# An antibody Fv against acyl carrier protein

We start with an antibody Fv set against the acyl carrier protein of Pelodictyon phaeoclathratiforme. Nothing here is measured: structures and binding effects alike are computational predictions.

The target: MTAAEIKDKVYDIIVSKMGVNRDQIKMESKFSDDLGADSLDTVELIMELESEFGVQIPDEDAEKIGTVQQAIDYIVNKK

Our starting design: VH: EVTLKESGPALVKPTQTLTLTCTFSGFSLDDFRFGGGWIRQPPGKALEWLANIAFRDEKRYNPSLKNRLTISKDTSKNQVVLTMTNMDPVDTATYYCARATAYRFDVWGQGTMVTVSS VL: DIQMTQSPSSLSASVGDRVTITCLASEDITKRLAWYQQKPGKAPKLLIYAADNLESGVPSRFSGSGSGTDYTLTISSLQPEDFATYYCQQKWGSTFTFGGGTKVEIK

Modelled complex:
Amino acid sequence: MTAAEIKDKVYDIIVSKMGVNRDQIKMESKFSDDLGADSLDTVELIMELESEFGVQIPDEDAEKIGTVQQAIDYIVNKK
Amino acid sequence: EVTLKESGPALVKPTQTLTLTCTFSGFSLDDFRFGGGWIRQPPGKALEWLANIAFRDEKRYNPSLKNRLTISKDTSKNQVVLTMTNMDPVDTATYYCARATAYRFDVWGQGTMVTVSS
Amino acid sequence: DIQMTQSPSSLSASVGDRVTITCLASEDITKRLAWYQQKPGKAPKLLIYAADNLESGVPSRFSGSGSGTDYTLTISSLQPEDFATYYCQQKWGSTFTFGGGTKVEIK
Repeated sequence: MTAAEIKDKVYDIIVSKMGVNRDQIKMESKFSDDLGADSLDTVELIMELESEFGVQIPDEDAEKIGTVQQAIDYIVNKK
Repeated sequence: EVTLKESGPALVKPTQTLTLTCTFSGFSLDDFRFGGGWIRQPPGKALEWLANIAFRDEKRYNPSLKNRLTISKDTSKNQVVLTMTNMDPVDTATYYCARATAYRFDVWGQGTMVTVSS
Repeated sequence: DIQMTQSPSSLSASVGDRVTITCLASEDITKRLAWYQQKPGKAPKLLIYAADNLESGVPSRFSGSGSGTDYTLTISSLQPEDFATYYCQQKWGSTFTFGGGTKVEIK
């Protein structure tokens, strides 16, 4: 799966789990400040990312993911 | 088993500040998946959300009450604290704490009745 | 802020009836909706989350449906223990809003 395919799928999951319009999502978007999610909403997103991409995200790494770029980078680096 | 217990005064005079404490048992607030929330219910009326605190200390308040509310947590004591200033008789209600997860409250305390009167 | 309009405010039904309760959100909340049951003198209990997911331990006669702005709680066959008030609750963005509640009375 290419980095572009990973990005596209992560955006779909963000739309689905956070209910934002795809046009609102930018790589630098902060889940809390820009997308209206708190850290609990973000945890649910991360669990979906684990399932969708077949990756494991340890709790200590999961709690550091606060932007769209960080989520994508984590998955890209695990692939 | 996860349980929550509200503690605080049953009677408050108008203009005083209310402080309520929620103590969590069977679960740690040091768990990044969970936070705390406060909801109140005036007698015979609907539930009204007051405040939430998420793991990263993100604090959210009911916009109509935000100038009167402060929420905090103390993970070492496994507690979430709500402070509400300038209490008025219309604030008489049962106050519930609840464990927060994504967009929902999965465990609730039994509630504590707070009466505001002279 | 998002308003939730819950209807009806009360209803009476017989044991075995199908009961339907609705919540209308003022904006698309993308299934970020939960349903709660509250019996007199008790704390609310979570029944359904994400519009249609049954919470563990909740009887299968309860179901949720809907998307966008329109959401429904259904009790397929009302039981005596279902006498309660039901609340919907949304969380979109940074705020939580409860519906006005539906009191279900058994005839």

Numbering runs sequentially along each chain. The heavy chain sits along the target helix beginning at Ser39. Heavy-chain Glu58 hydrogen-bonds to that serine, Phe32 and Arg33 cover target Val43, and CDR-H3 meets target Glu44. On the light chain, Lys91 forms a salt bridge with target Asp41, while Trp92 rests against target Met18 and Gly19. This design is the current lead, and each mutant is built on, and compared with, the lead of the moment.

## Around target Leu40

Our first mutant, heavy-chain Gly35Trp with Arg56Ser, is predicted to impair binding severely. Gly35 only grazes target Leu40, while Arg56 hydrogen-bonds with target Ser39 and Glu63. The mutant has no reliable pose, so crowding by tryptophan and the loss of arginine both remain suspects.

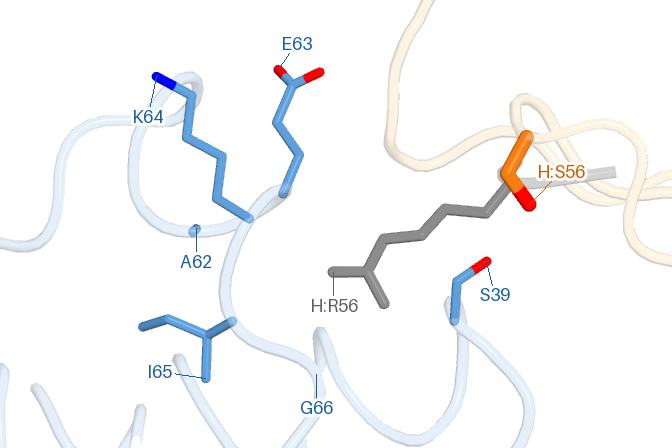
Heavy-chain Arg56Ser laid onto the lead's pose near target Ser39 and Glu63, with the old side chain gray, the new one orange and target residues blue. Throughout, dashed lines are the polar contacts of just the one model drawn; the discussion ignores those that don't recur across predictions.

Heavy-chain Gly35Val with Glu58Asn is predicted to impair binding, and its placement is uncertain. Valine adds bulk near target Leu40, and the shorter, neutral asparagine may miss glutamate's hydrogen bonds to target Ser39.

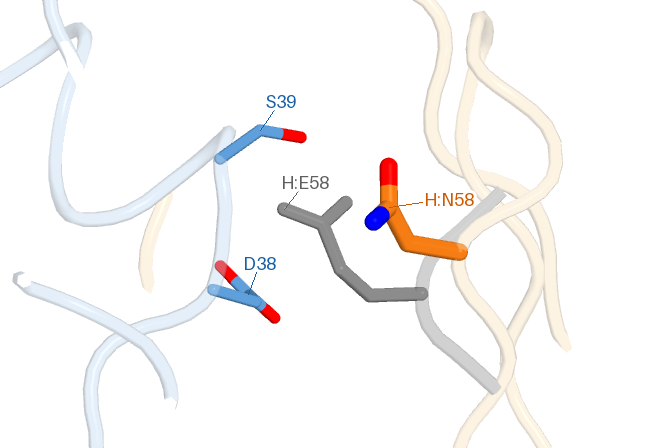
Heavy-chain Glu58Asn overlaid beside target Asp38 and Ser39.

Combine heavy-chain Gly35Leu with light-chain Lys91Trp, and predicted binding falls sharply. We have no trustworthy structure, but tryptophan cannot replace lysine's salt bridge to target Asp41, and leucine may not fit where glycine does.

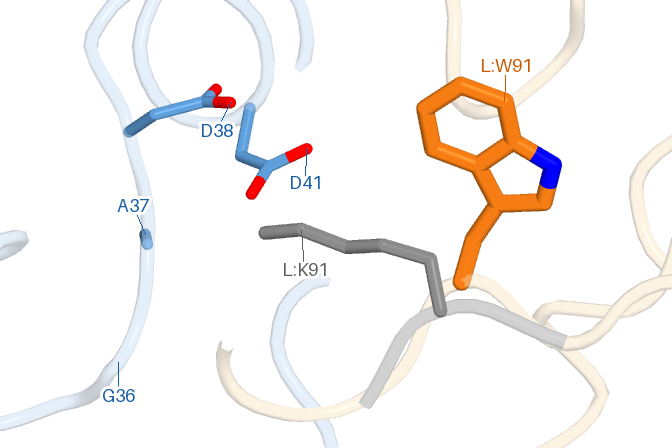
Light-chain Lys91Trp overlaid near target Asp38 and Asp41.

## The light-chain edge

Light-chain Gly93Arg is predicted to improve binding. Glycine makes no steady contact, and arginine just brushes target Gly19, so the benefit may be indirect. Salt bridges appear from heavy-chain Arg33 to target Asp59 and from light-chain Arg32 to target Glu44, although some contacts with target Ser39 and Met18 go. We carry Arg93 forward.

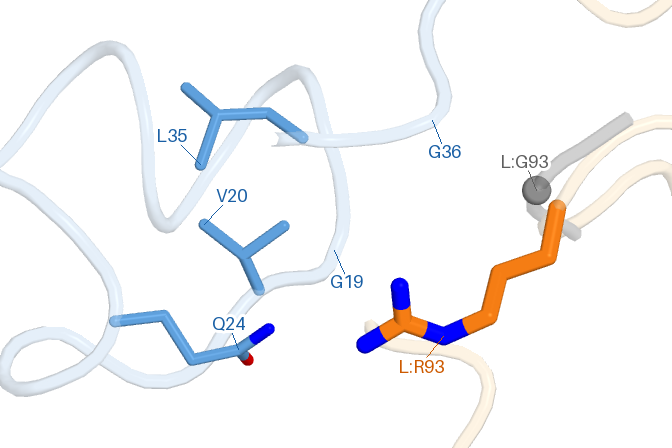
Light-chain Gly93Arg with target Gly19, Leu35 and Gly36.

Light-chain Arg32Tyr with Arg93Tyr leaves predicted binding about the same. Tyr32 keeps the packing and backbone hydrogen bond at target Lys17, but gives up the bonds to target Ser16 and Glu44. Removing a positive charge beside that lysine may compensate. Tyr93 only skims target Met18 and Gly19, and we keep both arginines.

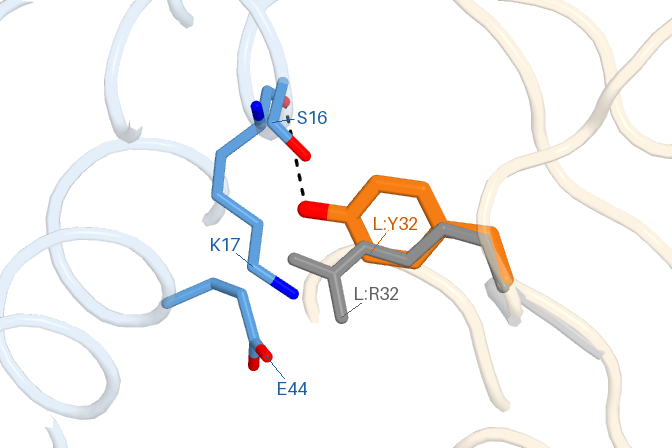
Light-chain Arg32Tyr with target Ser16, Lys17 and Glu44, in the mutant's pose.

## Heavy-chain loops along the target helix

Heavy-chain Ala54Asp with Ala102Phe is predicted to impair binding greatly. These alanines lie against target Leu40 and Glu44, respectively. With no dependable pose, we can only infer that a charge beside leucine, or a ring in a small space, fits poorly.

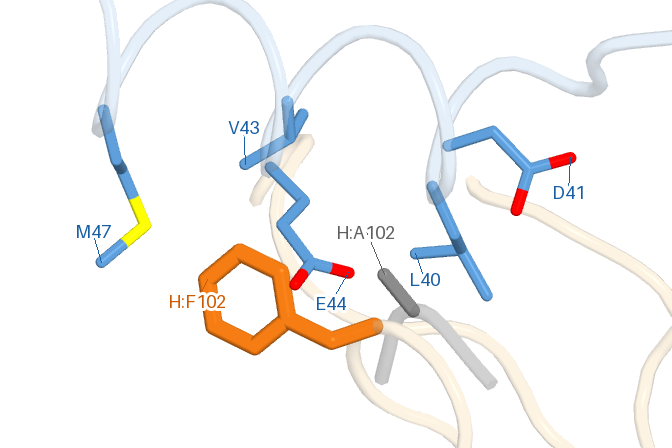
Heavy-chain Ala102Phe overlaid near target Leu40, Val43 and Glu44.

For heavy-chain Arg33Leu with Phe55Arg, the prediction is impaired binding. Leu33 touches target Val43 and Met47 but cannot keep the salt bridge to Asp59. Arg55 lies against target Ser39 and Val43, where Phe55 offers a backbone hydrogen bond to the serine. The binder shifts, and heavy-chain Phe32 leaves target Ala62 and Glu63.

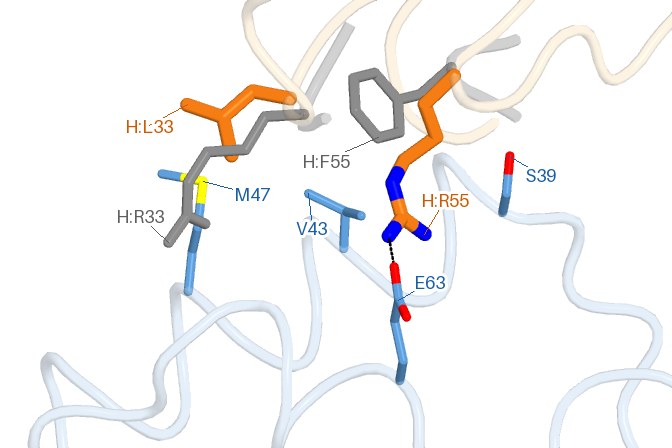
Heavy-chain Arg33Leu and Phe55Arg with target Ser39, Val43 and Met47, in the mutant's pose.

Heavy-chain Arg56Asn makes little predicted difference. Asparagine turns a glancing contact with target Ser39 into a hydrogen bond. The pose moves, gaining packing at target Leu40 and Met47 but losing contacts at Asp59, Ala62 and Glu63. These changes may cancel, and the current lead stays.

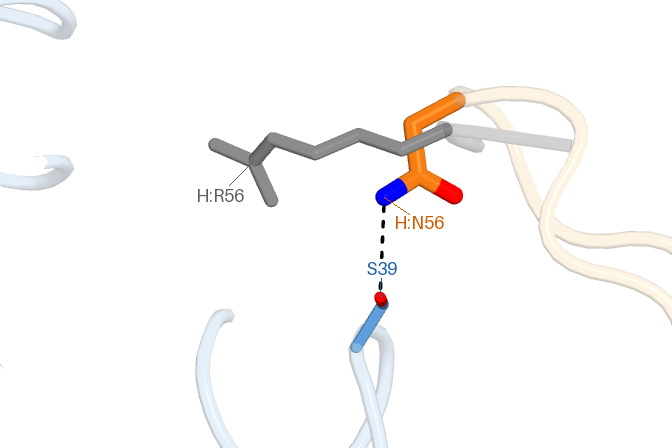
Heavy-chain Arg56Asn beside target Ser39, in the mutant's pose.

Heavy-chain Gly35Pro, on its own, is predicted to impair binding severely. As with every replacement of this glycine, no convincing pose emerges. Its faint contact with target Leu40 explains little, so perhaps the site needs glycine's small size or backbone freedom.

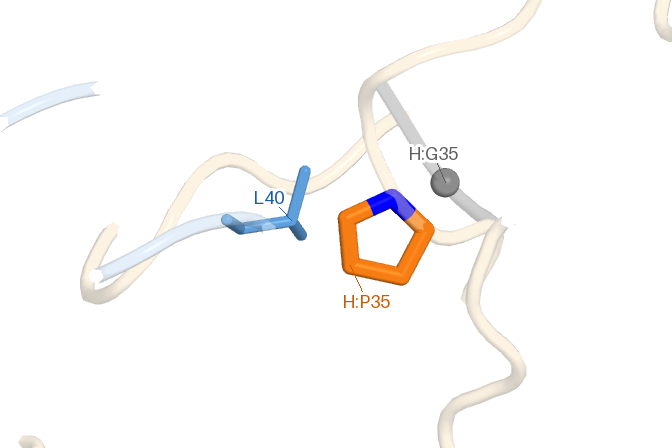
Heavy-chain Gly35Pro overlaid beside target Leu40.

With heavy-chain Glu58Leu and Thr101Ile, we get a large predicted loss and an unresolved pose. Thr101 hardly reaches target Leu40, whereas Glu58 hydrogen-bonds to both the backbone and side chain of target Ser39. Leucine's side chain cannot do that, though this pair doesn't isolate the cause.

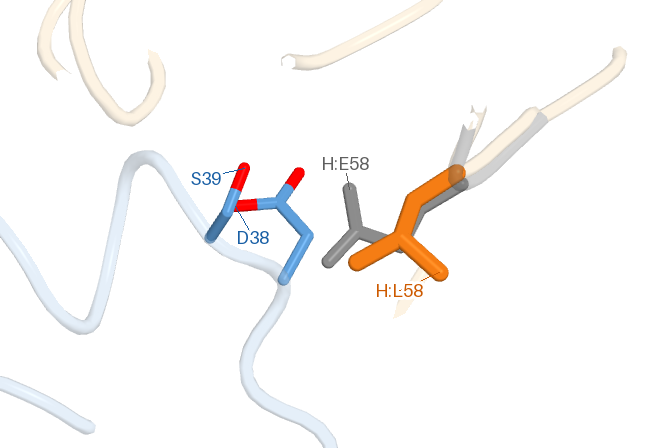
Heavy-chain Glu58Leu overlaid near target Asp38 and Ser39.

Heavy-chain Phe32Asn with Thr101Val is predicted to leave binding essentially unchanged. Asn32 retains target Val43 but loses the ring's reach to Asp59, Ala62 and Glu63, while Val101 stays marginal. Heavy-chain Arg104 gains a salt bridge to target Glu44 as heavy-chain Arg33 loses its own, so rearrangement may balance things. Neither edit is kept.

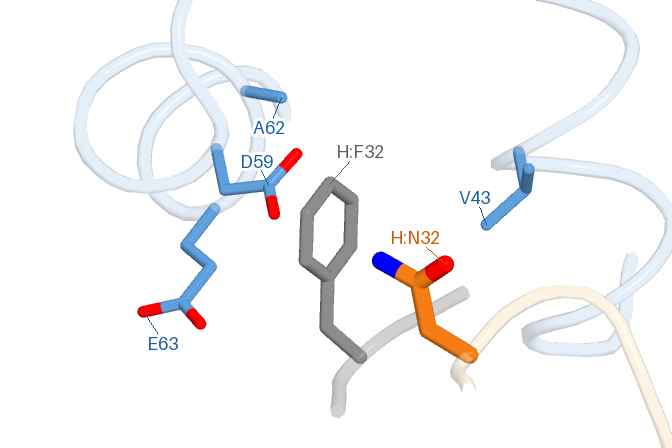
Heavy-chain Phe32Asn with target Val43, Asp59, Ala62 and Glu63.

Heavy-chain Ala102Trp with light-chain Thr30His is predicted to impair binding. The threonine only grazes target Ser16, while the alanine sits against target Glu44. A large ring may again crowd the helix, but we have no reliable pose to check.

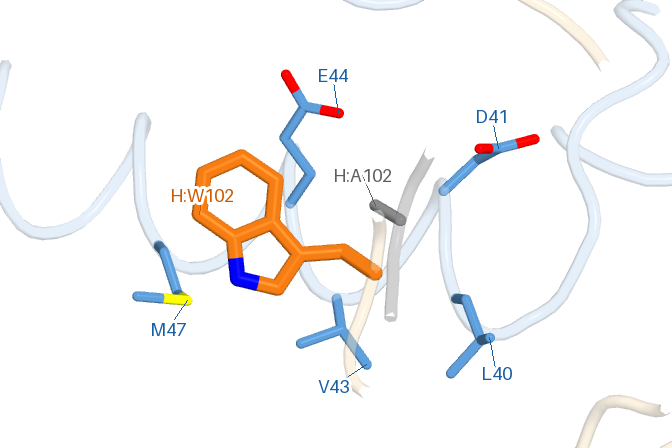
Heavy-chain Ala102Trp among target Leu40, Glu44 and Met47.

## CDR-H1 and CDR-H3

Together, heavy-chain Asp31Ser and Ala100Ser are predicted to improve binding. Position 31 goes from no steady contact to brushing target Asp59, and position 100 still skims target Leu40. Nearby, heavy-chain Phe32 gains packing on target Thr42 and Ile46, and heavy-chain Arg33 adds a salt bridge to target Glu50. Removing a negative charge may let CDR-H1 settle against this acidic surface, though either edit could contribute. Both join the current lead.

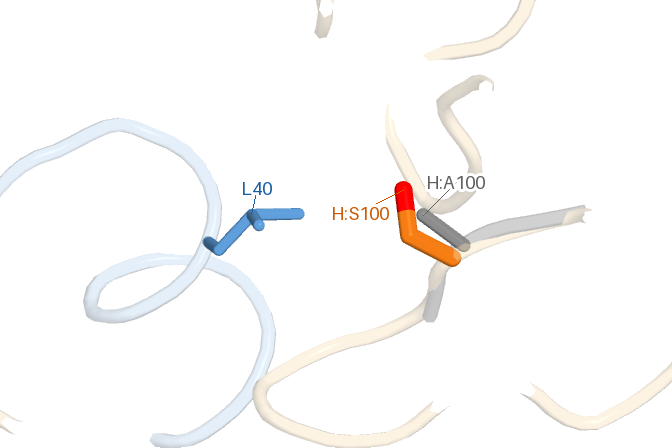
Heavy-chain Ala100Ser beside target Leu40, in the mutant's pose.

Heavy-chain Arg33Val with Ala102Phe brings a steep predicted loss, without a credible pose. Valine cannot reproduce arginine's salt bridges to target Glu50 and Asp59, and phenylalanine again puts bulk beside target Glu44.

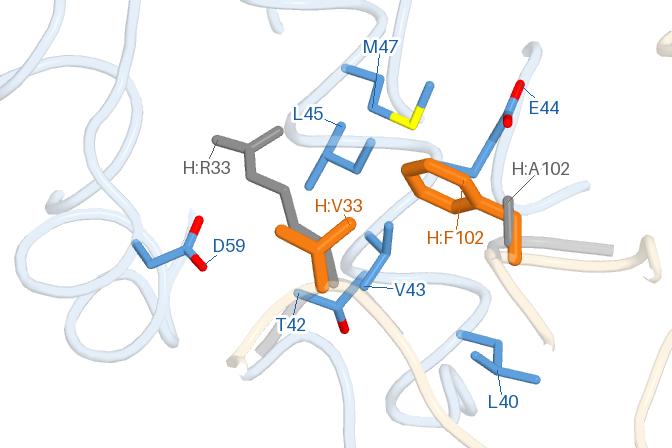
Heavy-chain Arg33Val and Ala102Phe overlaid near target Val43, Glu44 and Asp59.

Heavy-chain Arg33Asn alone is predicted to impair binding severely. The pose is uncertain, but here a single edit is responsible. Asparagine probably lacks the length and charge to span both acids while hydrogen-bonding to the backbone of target Ile57, as arginine does.

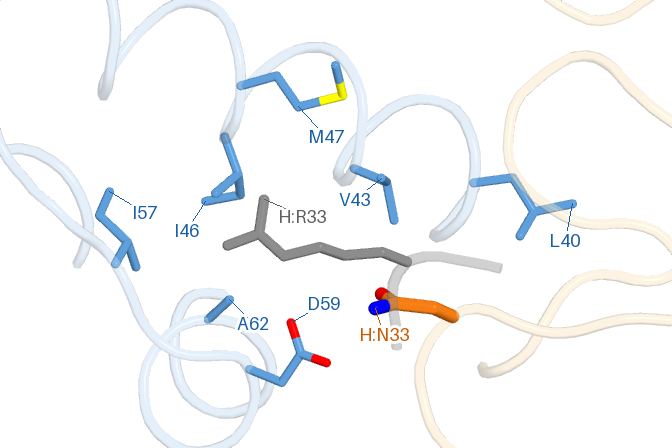
Heavy-chain Arg33Asn with target Val43, Ile57 and Asp59.

## From CDR-H3 to CDR-L1

Heavy-chain Tyr103Ser is predicted to improve binding. Tyrosine leans on target Glu44, whereas serine hydrogen-bonds to it, plausibly a better match for a carboxylate. Heavy-chain Ala102 also reaches target Val43, and light-chain Arg32 pairs with target Asp41, although one hydrogen bond to target Ser39 goes. We keep the edit.

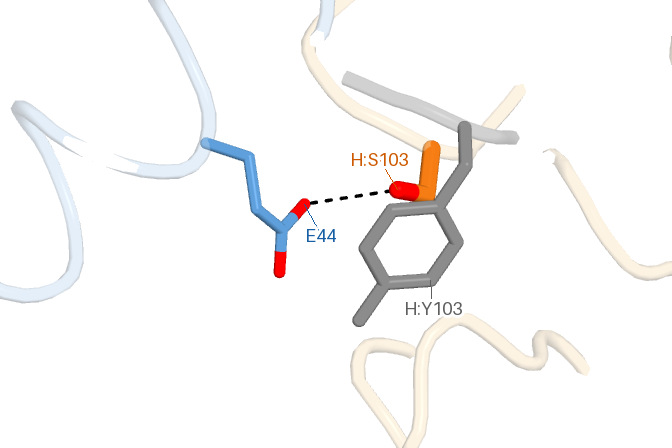
Heavy-chain Tyr103Ser beside target Glu44.

Add heavy-chain Thr101Ile and light-chain Thr30Tyr, and predicted binding improves. Two threonines that scarcely reach the target give way to larger side chains, with Ile101 against target Met47 and Tyr30 over target Gly19. We can't divide the credit, and both go forward. Isoleucine's presence here also suggests that heavy-chain Glu58Leu drives the loss in their earlier pairing.

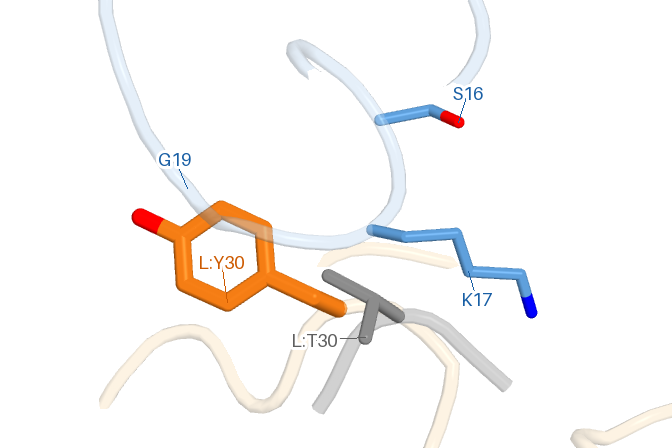
Light-chain Thr30Tyr with target Ser16, Lys17 and Gly19.

Light-chain Tyr30Trp leaves predicted binding level. Tryptophan still covers target Gly19 and extends to Ser16, but the extra surface brings no clear advantage, so tyrosine stays.

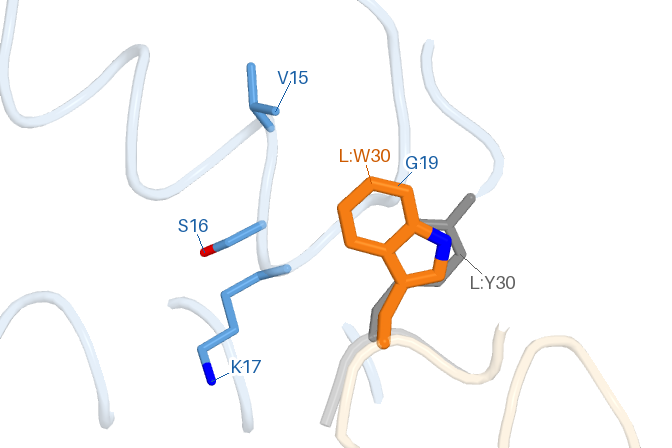
Light-chain Tyr30Trp with target Val15, Ser16, Lys17 and Gly19.

## The whole interface

The current lead is now our best design, predicted to bind far better than the start, with a confidently modelled interface. It carries heavy-chain Asp31Ser, Ala100Ser, Thr101Ile and Tyr103Ser, plus light-chain Thr30Tyr and Gly93Arg.

Its sequence: VH: EVTLKESGPALVKPTQTLTLTCTFSGFSLDSFRFGGGWIRQPPGKALEWLANIAFRDEKRYNPSLKNRLTISKDTSKNQVVLTMTNMDPVDTATYYCARSIASRFDVWGQGTMVTVSS VL: DIQMTQSPSSLSASVGDRVTITCLASEDIYKRLAWYQQKPGKAPKLLIYAADNLESGVPSRFSGSGSGTDYTLTISSLQPEDFATYYCQQKWRSTFTFGGGTKVEIK

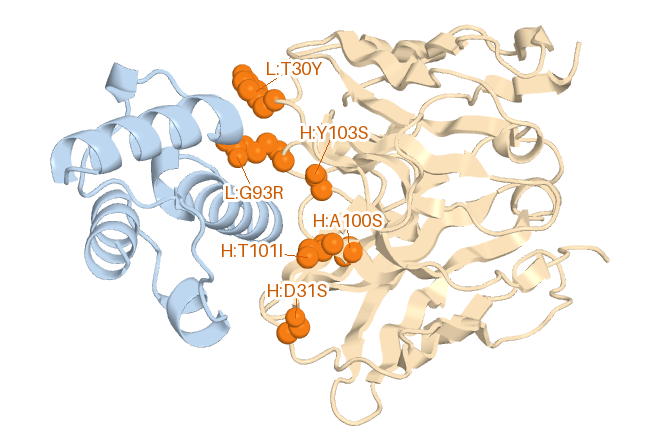
The final complex, with the target pale blue, the binder pale orange and side chains that differ from the start as orange spheres.

So what does this target want? The predictions favor long, positive side chains facing its acids, most clearly heavy-chain Arg33 at target Glu50 and Asp59. In the final model, light-chain Arg32, Lys91 and Arg93 all pair with target Asp41, although tyrosines at 32 and 93 are tolerated together in an earlier lead.

They also favor hydrogen-bonding partners along the helix: heavy-chain Glu58 for target Ser39, and heavy-chain Ser103 for target Glu44. Packing comes from hydrophobic heavy-chain Ile101 on target Met47, and from aromatic rings at light-chain 30 and 92 over target Gly19. Heavy-chain Phe32 covers target Val43 and Ile46, though its ring may be replaceable.

Finally, the predictions argue against replacing heavy-chain Gly35 or shortening heavy-chain Arg33. Less directly, because the evidence comes from paired edits, they discourage large rings at heavy-chain 102, acids at heavy-chain 31 or 54, and giving up heavy-chain Glu58 or light-chain Lys91.